# Mutating a minibinder against a cyanobacterial OmpA-like domain

The target was an OmpA-like domain-containing protein from Cyanobacteriota.

Target sequence: MTLGELKQILKGKAEFQVKSGFMVDFDAIAIIQQSKAQYYILYPAGSPMRDIDIIEALVTDNPNYKTAEGIGSGTSLQQAETVYGDATLSYNQSNESREYAKFLKQPSKDIAFRLGAGNDNSLAGIYPSPQKELNETKEFKKTATIRRVEVYCGANCPPQPLP

Starting binder: GLTPEQQARLAELESRMIELGNEIEERPIGTERAQRKLKRFQRKADYIFKQFKKAVAAGNYEAALLKAAIYENLAAEQLALPTN

Folding the sequences together gives this model.
């Protein structure tokens, strides 16, 4: 589905707002309804997204969007582990140290679960020293939560993330 | 704090990162694909350079060394790409 096709589907129902600098490696288009961002289209940084361009990734931090098993933004990592099995947490310093959980029984290979640790900007995981470029752990703080769900759906993105 | 030897080493690494960034920016750009890759490098490299400067200001020598190494790896990957 192209950006232009999504704009037609949502005509009169949503506003589209470009968010430059959304991530170090991606810019975004926010899908806004009632003055609240519902989800974002991610596209590679460096050039504007055109109406003819294919949507390849959708992101949401809105807790109303959940996986079939009810996991989404705001879900504790401990709760998500009871559903999807043991989590491995990781971050890569080259990508702004964005932190993700990957579960033993992932609901989809296309889903990345971005983590947070309550009210601060600290990592949710407890990582061994010394820090490396790529860091992994299976230990995490009690405050570890999923703060954002990222869906890298390729050429077959639906008109919204998650069912 | 940083020792005088550590400060000198980090100043040398800073100069080398600036030189690598300038070298990459001076390469000819032949395609829209190459331009997008350059812009992505610039955004990632600028972020890492800022993190390097923060580590230096915090007196964290090992973190500064790691940031410089990450920058050099990003630059090496970009320099290995075709210019067309």
């Amino acid at each position: 589905m192209t950006l232009g096709e999504l704009k037609q589907i949502l005509k009169g129902k949503a506003e589209f707002q470009v968010k430059s600098g959304f991530m170090v490696d991606f810019d975004a288009i926010a899908i806004i309804q009632q003055s609240k961002a519902q989800y974002y289209i991610l596209y590679p940084a460096g050039s504007p997204m055109r109406d003819i361009d294919i949507i390849e990734a959708l992101v949401t931090d809105n807790p109303n969007y959940k996986t079939a098993e009810g996991i989404g933004s705001g879900t504790s990592l401990q709760q998500a582990e009871t559903v999807y099995g043991d989590a491995t947490l990781s971050y890569n310093q080259s990508n702004e140290s964005r932190e993700y959980a990957k579960f033993l029984k992932q609901p989809s290979k296309d889903i990345a679960f971005r983590l947070g640790a309550g009210n601060d900007n600290s990592l949710a995981g407890i990582y061994p020293s010394p820090q490396k470029e790529l860091n992994e752990t299976k230990e995490f703080k009690k405050t570890a939560t999923i703060r954002r769900v990222e869906v890298y759906c390729g050429a077959n993105c639906p008109p919204q993330p998650l069912p | 704090g940083l020792t005088p030897e550590q400060q000198a080493r980090l100043a040398e690494l800073e100069s080398r990162m600036i030189e690598l960034g300038n070298e990459i920016e001076e390469r000819p750009i032949g395609t829209e694909r190459a331009q997008r890759k350059l812009k992505r490098f610039q955004r990632k490299a600028d972020y890492i350079f800022k993190q390097f400067k923060k580590a230096v200001a915090a007196g964290n020598y090992e973190a500064a060394l790691l940031k410089a190494a990450i920058y050099e790896n990003l630059a090496a990957e970009q320099l290995a790409l075709p210019t067309n």

All structures and binding outcomes described here were computed, not measured.

## Step 1: K67V/I70Y

In the binder's third helix, Lys67 hydrogen-bonded to target Gln93, and Ile70 packed against Gln93, Ser94 and Glu133. The binder bearing K67V/I70Y was predicted to engage the target far less tightly than the starting design. No reliable complex emerged. Valine cannot form the side-chain hydrogen bond, and tyrosine may have been too bulky.

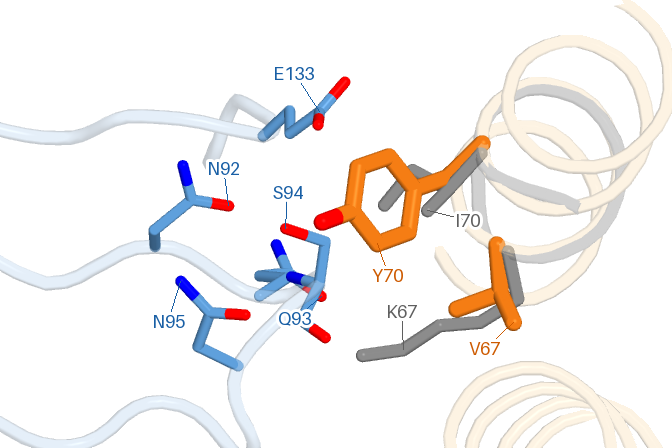
K67V/I70Y overlaid on the earlier pose near Gln93, Ser94 and Glu133, with old side chains gray, new ones orange and target residues blue. The close-ups each come from a single predicted structure, whose polar contacts are dashed; a bond that most other predictions lack is treated as absent in the text.

## Step 2: R43W/I70V

Ile70 was mutated alongside Arg43 of helix 2, which formed a salt bridge with target Asp27, hydrogen-bonded to the backbone of Met23 and Val24, and lay against Val24 and Ala45. Given R43W/I70V, the model expected greatly diminished binding. The binder's placement was uncertain. Tryptophan's rigid ring or valine's shorter reach could have been responsible.

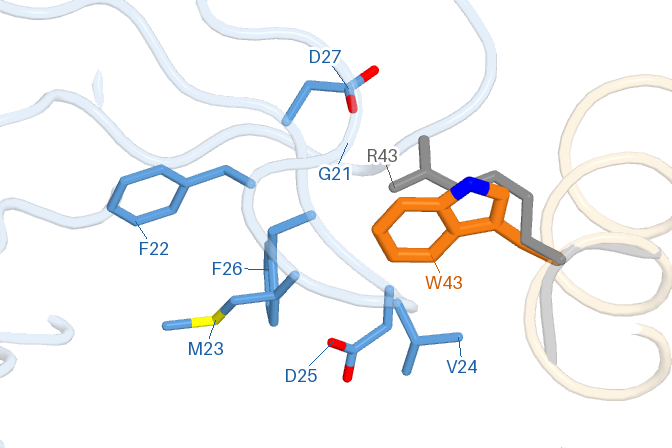
R43W overlaid on the earlier pose near target Met23, Val24 and Asp27.

## Step 3: R36T/Y47H/I70R

In helix 2, Arg36 grazed target Ala45 and Ser47, while Tyr47 rested on Glu96; Ile70 again changed. The R36T/Y47H/I70R variant showed much poorer predicted binding, with no dependable pose. A long, charged arginine may have been a poor substitute for compact Ile70.

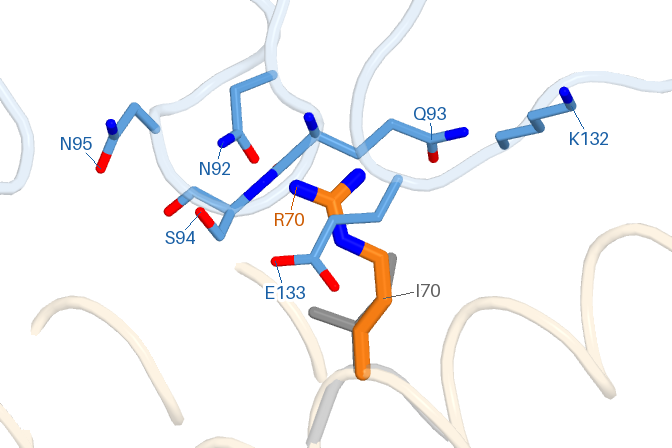
I70R overlaid on the earlier pose near target Gln93, Ser94 and Glu133.

## Step 4: R40K/R43Q/L66F

Besides Arg43, this step changed Arg40, which brushed target Asp25 and Ala45, and Leu66, which packed against Lys132 from helix 3. Modelling placed R40K/R43Q/L66F far below the best design so far. With the complex unresolved, crowding by phenylalanine was only one possible cause.

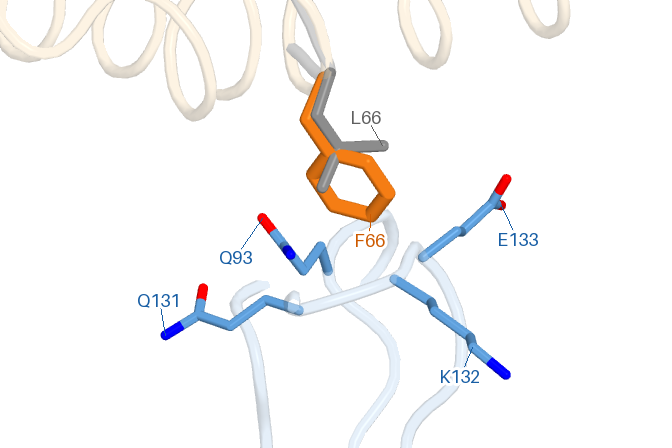
L66F overlaid on the earlier pose near target Gln131, Lys132 and Glu133.

## Step 5: Y47S/L66F/I70M

Tyr47, Leu66 and Ile70 supplied packing against target Glu96, Lys132 and the Gln93 region, respectively. The net prediction for Y47S/L66F/I70M was much poorer binding. No convincing arrangement was found, perhaps because serine removed a broad aromatic surface while both helix 3 contacts changed shape.

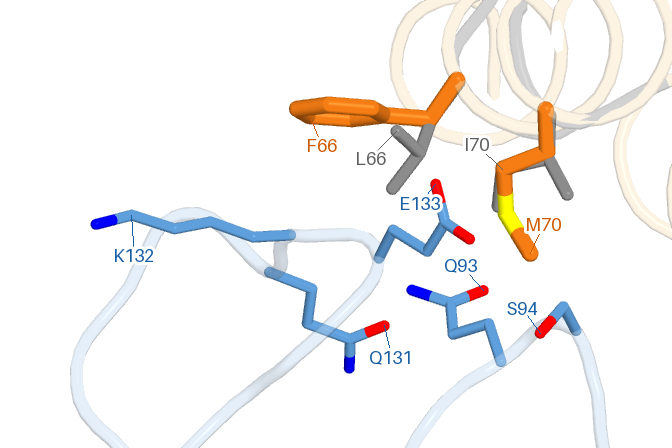
L66F/I70M overlaid on the earlier pose near target Gln93, Ser94, Lys132 and Glu133.

## Step 6: R43M/K44Y/I48L

Next to Arg43, Lys44 lay against target Val24 and hydrogen-bonded to Asn95; Ile48 skimmed Gln93 and Ser94. The binder bearing R43M/K44Y/I48L was predicted to bind far less tightly than the best design so far. Its position was unreliable. Two positive charges had gone and a large ring had arrived, but their effects could not be separated.

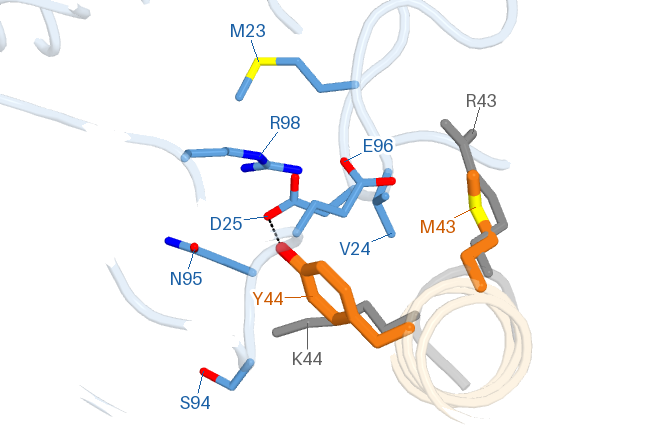
R43M/K44Y near target Met23, Val24, Asp25 and Asn95.

## Step 7: L66M/K67E

Leu66 contacted target Lys132, and Lys67 bonded to Gln93. Given L66M/K67E, the model expected sharply diminished binding and settled on no clear pose. Glutamate reversed the charge in a region containing target Glu133, which may have introduced repulsion.

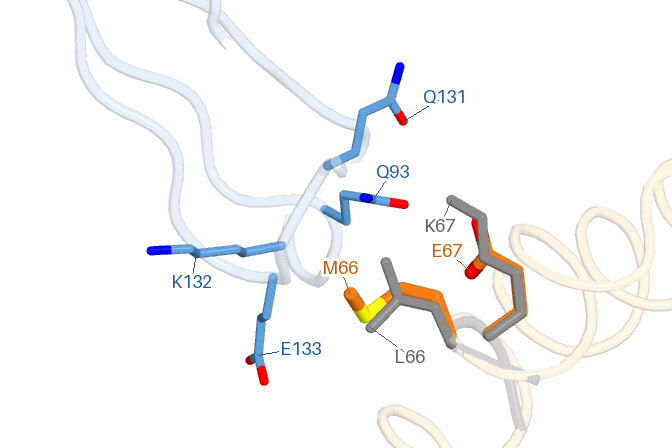
L66M/K67E overlaid on the earlier pose near target Gln93, Lys132 and Glu133.

## Step 8: R40F/I70N

Arg40 lay at the edge of target Asp25 and Ala45, whereas Ile70 was packed against Gln93, Ser94 and Glu133. The R40F/I70N variant showed much poorer computed binding and could not be placed reliably. Although those three target residues are polar, their carbon atoms may suit a nonpolar partner better than asparagine.

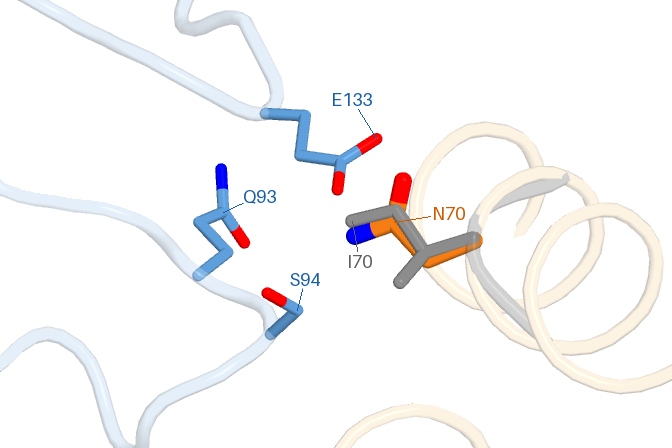
I70N overlaid on the earlier pose near target Gln93, Ser94 and Glu133.

## Step 9: E32Q/R40D/R43Y

Glu32 of helix 2 had no consistent target partner, while Arg40 and Arg43 faced target Asp25 and Asp27. Modelling put E32Q/R40D/R43Y far below the best design so far. No trustworthy complex formed. Replacing both arginines, one with an acid, plausibly spoiled the match to this acidic patch.

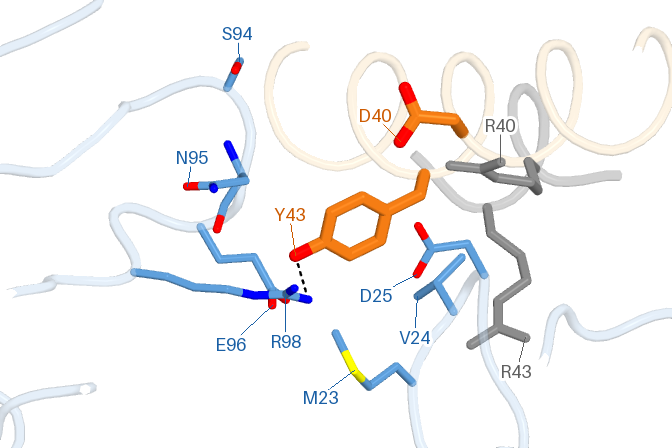
R40D/R43Y near target Met23, Val24 and Asp25.

## Step 10: K44R/L66Y

Lys44 touched target Val24 and Asn95, and Leu66 touched Lys132. The predicted result of K44R/L66Y was much poorer binding, without a well-defined pose. Since K44R preserved the charge, the ring at 66 was the likelier suspect, echoing both L66F variants.

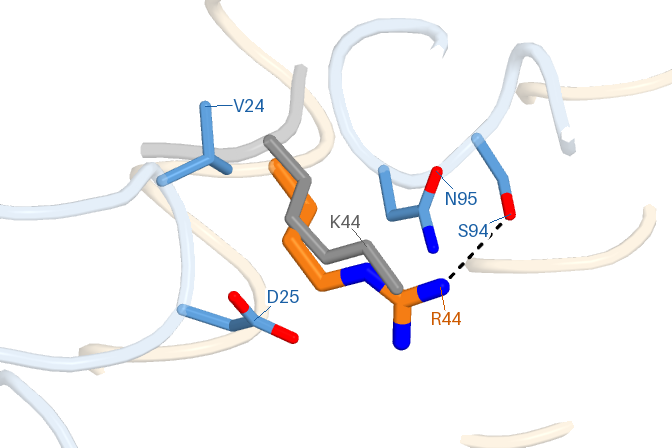
K44R near target Val24, Asp25 and Asn95.

## Step 11: R43L/K44Q

Arg43 and Lys44 together provided the salt bridge to target Asp27 and hydrogen bonds to Met23, Val24 and Asn95. The binder bearing R43L/K44Q was predicted to engage the target about as tightly as the best design so far, and was not adopted. Leu43 packed against Ala45, while Gln44 only grazed Val24, Asp25 and Ser94. The original polar bonds thus appeared dispensable in this pairing, so their loss alone could not explain the earlier setbacks.

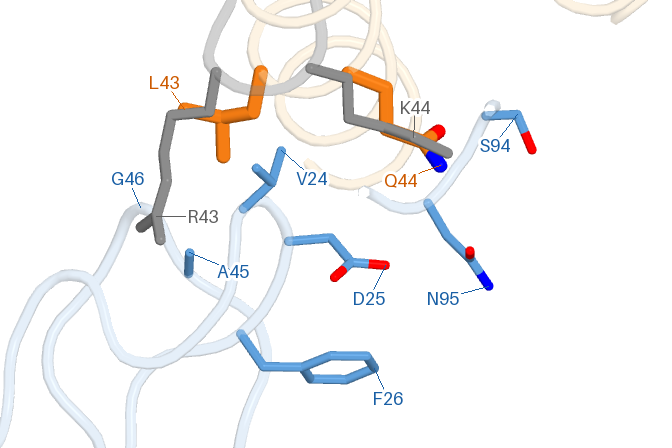
R43L/K44Q near target Val24, Asp25, Ala45 and Ser94.

## Step 12: E32Q/K67Y/N73H

Glu32 lacked a steady partner, Lys67 bonded to target Gln93, and Asn73 of helix 3 lightly touched Glu133. Given E32Q/K67Y/N73H, the model expected greatly diminished binding. The pose was uncertain, as with both earlier replacements of Lys67, suggesting that its bond or charge mattered.

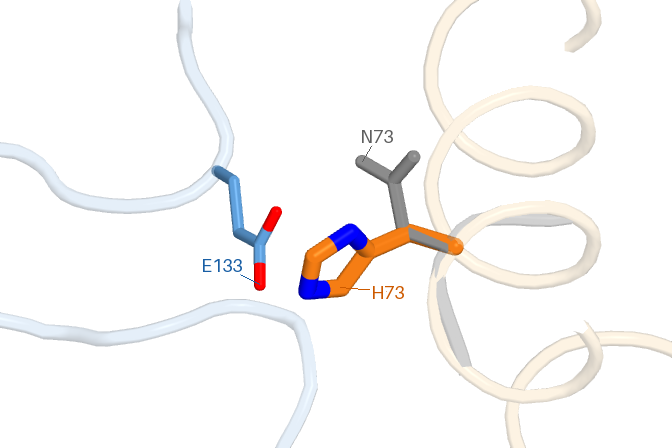
N73H overlaid on the earlier pose near target Glu133.

## Step 13: S15N/L38G/L81A

Ser15 in helix 1, Leu38 in helix 2 and Leu81 in a loop made no sustained target contact. The S15N/L38G/L81A variant showed better predicted binding and became the best design so far.

The new residues also stayed off the target. Elsewhere, binder Glu32 and Arg33 gained salt bridges to target Arg50 and Glu56, although binder Arg36 approached the like-charged Arg50 and Lys44 lost its bond to Asn95. Helix 2 may have settled differently, but no single mutation could be credited.

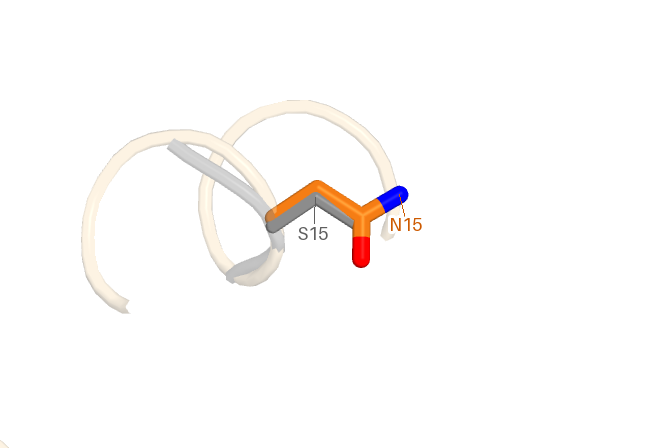
S15N with the two binders superimposed and no target residue close enough to draw.

## Step 14: L10V/I29L/Q51K

Leu10 in helix 1, loop residue Ile29 and Gln51 in helix 2 had no lasting target partners. Modelling placed L10V/I29L/Q51K below the best design so far. The replacements made no steady contacts either, leaving the decline unexplained.

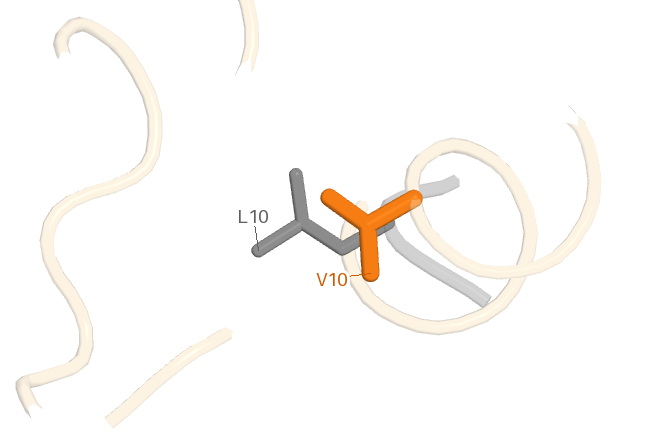
L10V, with no target residue close enough to draw.

## Step 15: R40P/I48L/I70A

Arg40 now packed against target Asp25, Phe26 and Pro44, forming both a salt bridge and a backbone hydrogen bond with Asp25. Ile48 skimmed Gln93 and Ser94, and Ile70 retained its usual partners. The overall prediction for R40P/I48L/I70A was much poorer binding.

Pro40 kept only packing against Asp25 and Pro44, and Ala70 reached only Glu133. Leu48 packed on Ser94, and binder Lys39 and Leu66 gained contacts with Ser47 and Gln131. These gains apparently could not offset the losses, and proline may also have distorted the helix.

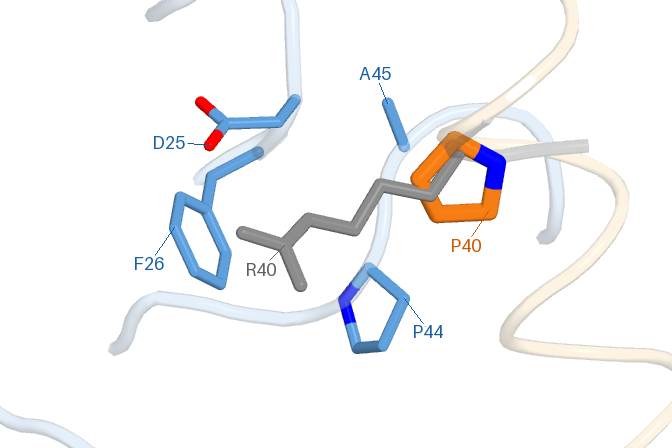
R40P near target Asp25, Phe26, Pro44 and Ala45.

## Step 16: A58K/A63G

Ala58 in helix 2 and Ala63 in helix 3 had no regular target contact. The binder bearing A58K/A63G was predicted to bind far less tightly than the best design so far. Neither replacement engaged the target, yet binder Arg33 lost its salt bridge to Glu56 and Asn73 lost a hydrogen bond to Glu133. Glycine may have loosened helix 3.

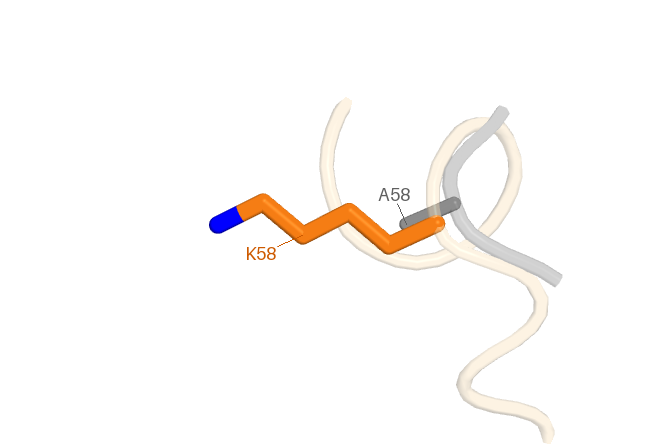
A58K, with no target residue close enough to draw.

## Step 17: F41W/L66I

Phe41 in helix 2 had no steady target partner, and Leu66 packed against Lys132. Given F41W/L66I, the model expected improved binding, and this became the best design so far.

Ile66 reached both Lys132 and Glu133, while Trp41 stayed off the target. Binder Arg40 gained packing on Ala45 but lost its packing and salt bridge with Asp25; the bridge from Arg33 to Glu56 also disappeared. Isoleucine's branched shape may have fitted better, though tryptophan could have contributed indirectly.

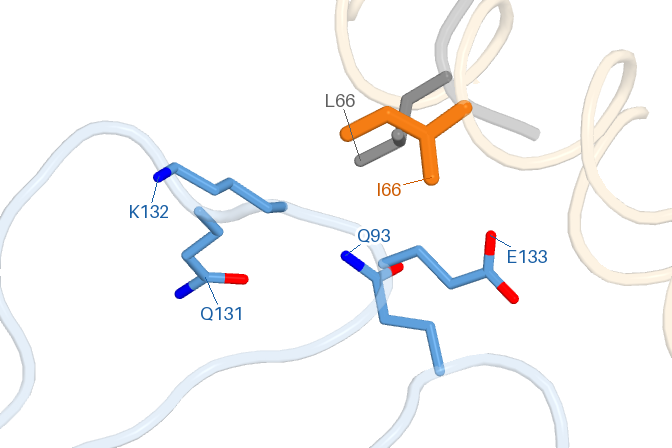
L66I near target Gln131, Lys132 and Glu133.

## Step 18: R43Q/I48Y/I70K

Arg43 contacted target Met23, Asp27 and Ala45, Ile48 now packed on Ser94, and Ile70 lay against Gln93, Ser94 and Glu133. The R43Q/I48Y/I70K variant showed much poorer predicted binding, with no credible pose. Replacing both isoleucines with longer side chains may have disrupted the fit around Ser94.

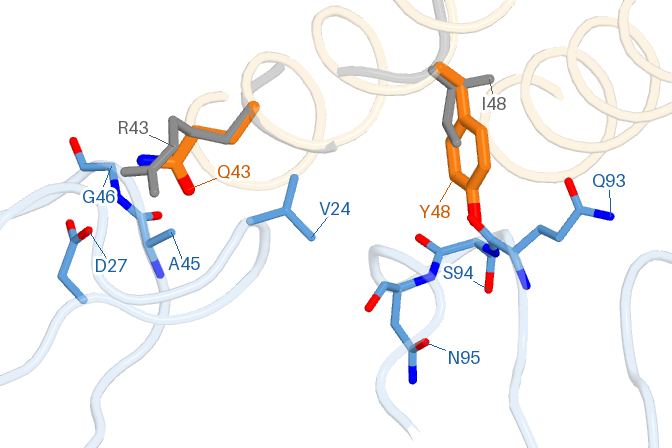
R43Q/I48Y overlaid on the earlier pose near target Asp27, Ala45, Gln93 and Ser94.

## What the predictions favored

The best design overall came from step 17 and carried S15N/L38G/F41W/L66I/L81A. Its interface was confidently modelled, and its predicted binding was far better than at the start.

Final binder: GLTPEQQARLAELENRMIELGNEIEERPIGTERAQRKGKRWQRKADYIFKQFKKAVAAGNYEAALIKAAIYENLAAEQLAAPTN

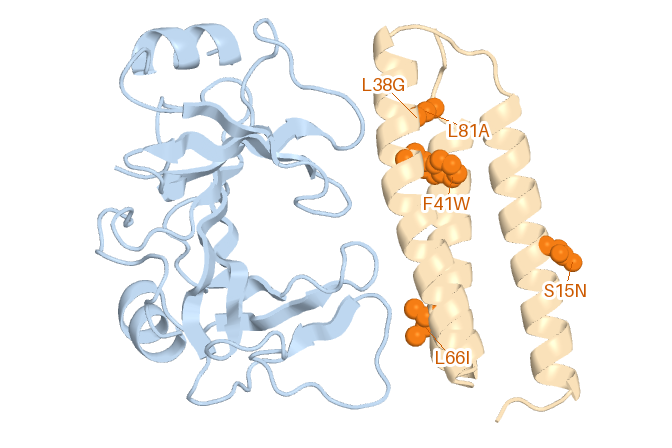
The final complex, with the target pale blue, the binder pale orange and mutated side chains as orange spheres.

On helix 3, the predictions favored branched, nonpolar Ile66 and Ile70 against target Lys132, Glu133, Gln93 and Ser94, with Lys67 bonding to Gln93. Every variant altering position 67 or 70, or placing a ring at 66, fared far worse, although each carried other mutations.

On helix 2, they favored long, basic side chains facing the region around target Asp25 and Asp27: Arg40 bonded to the Asp25 backbone, and Arg43 paired with Asp27. Leu43 with Gln44 was nevertheless tolerated in the starting design. Tyr47 supplied an aromatic surface for Val24 and Glu96, Ile48 covered Ser94, and acidic Glu32 paired with Arg50. Arg36, Lys39 and Lys44 added packing on Ser47, Gly46 and Asp25, respectively.

The predictions argued against acid or proline at 40, rings at 43, and replacing several contact residues at once. Positions away from the target also deserved care, since mutations there moved predicted binding in both directions.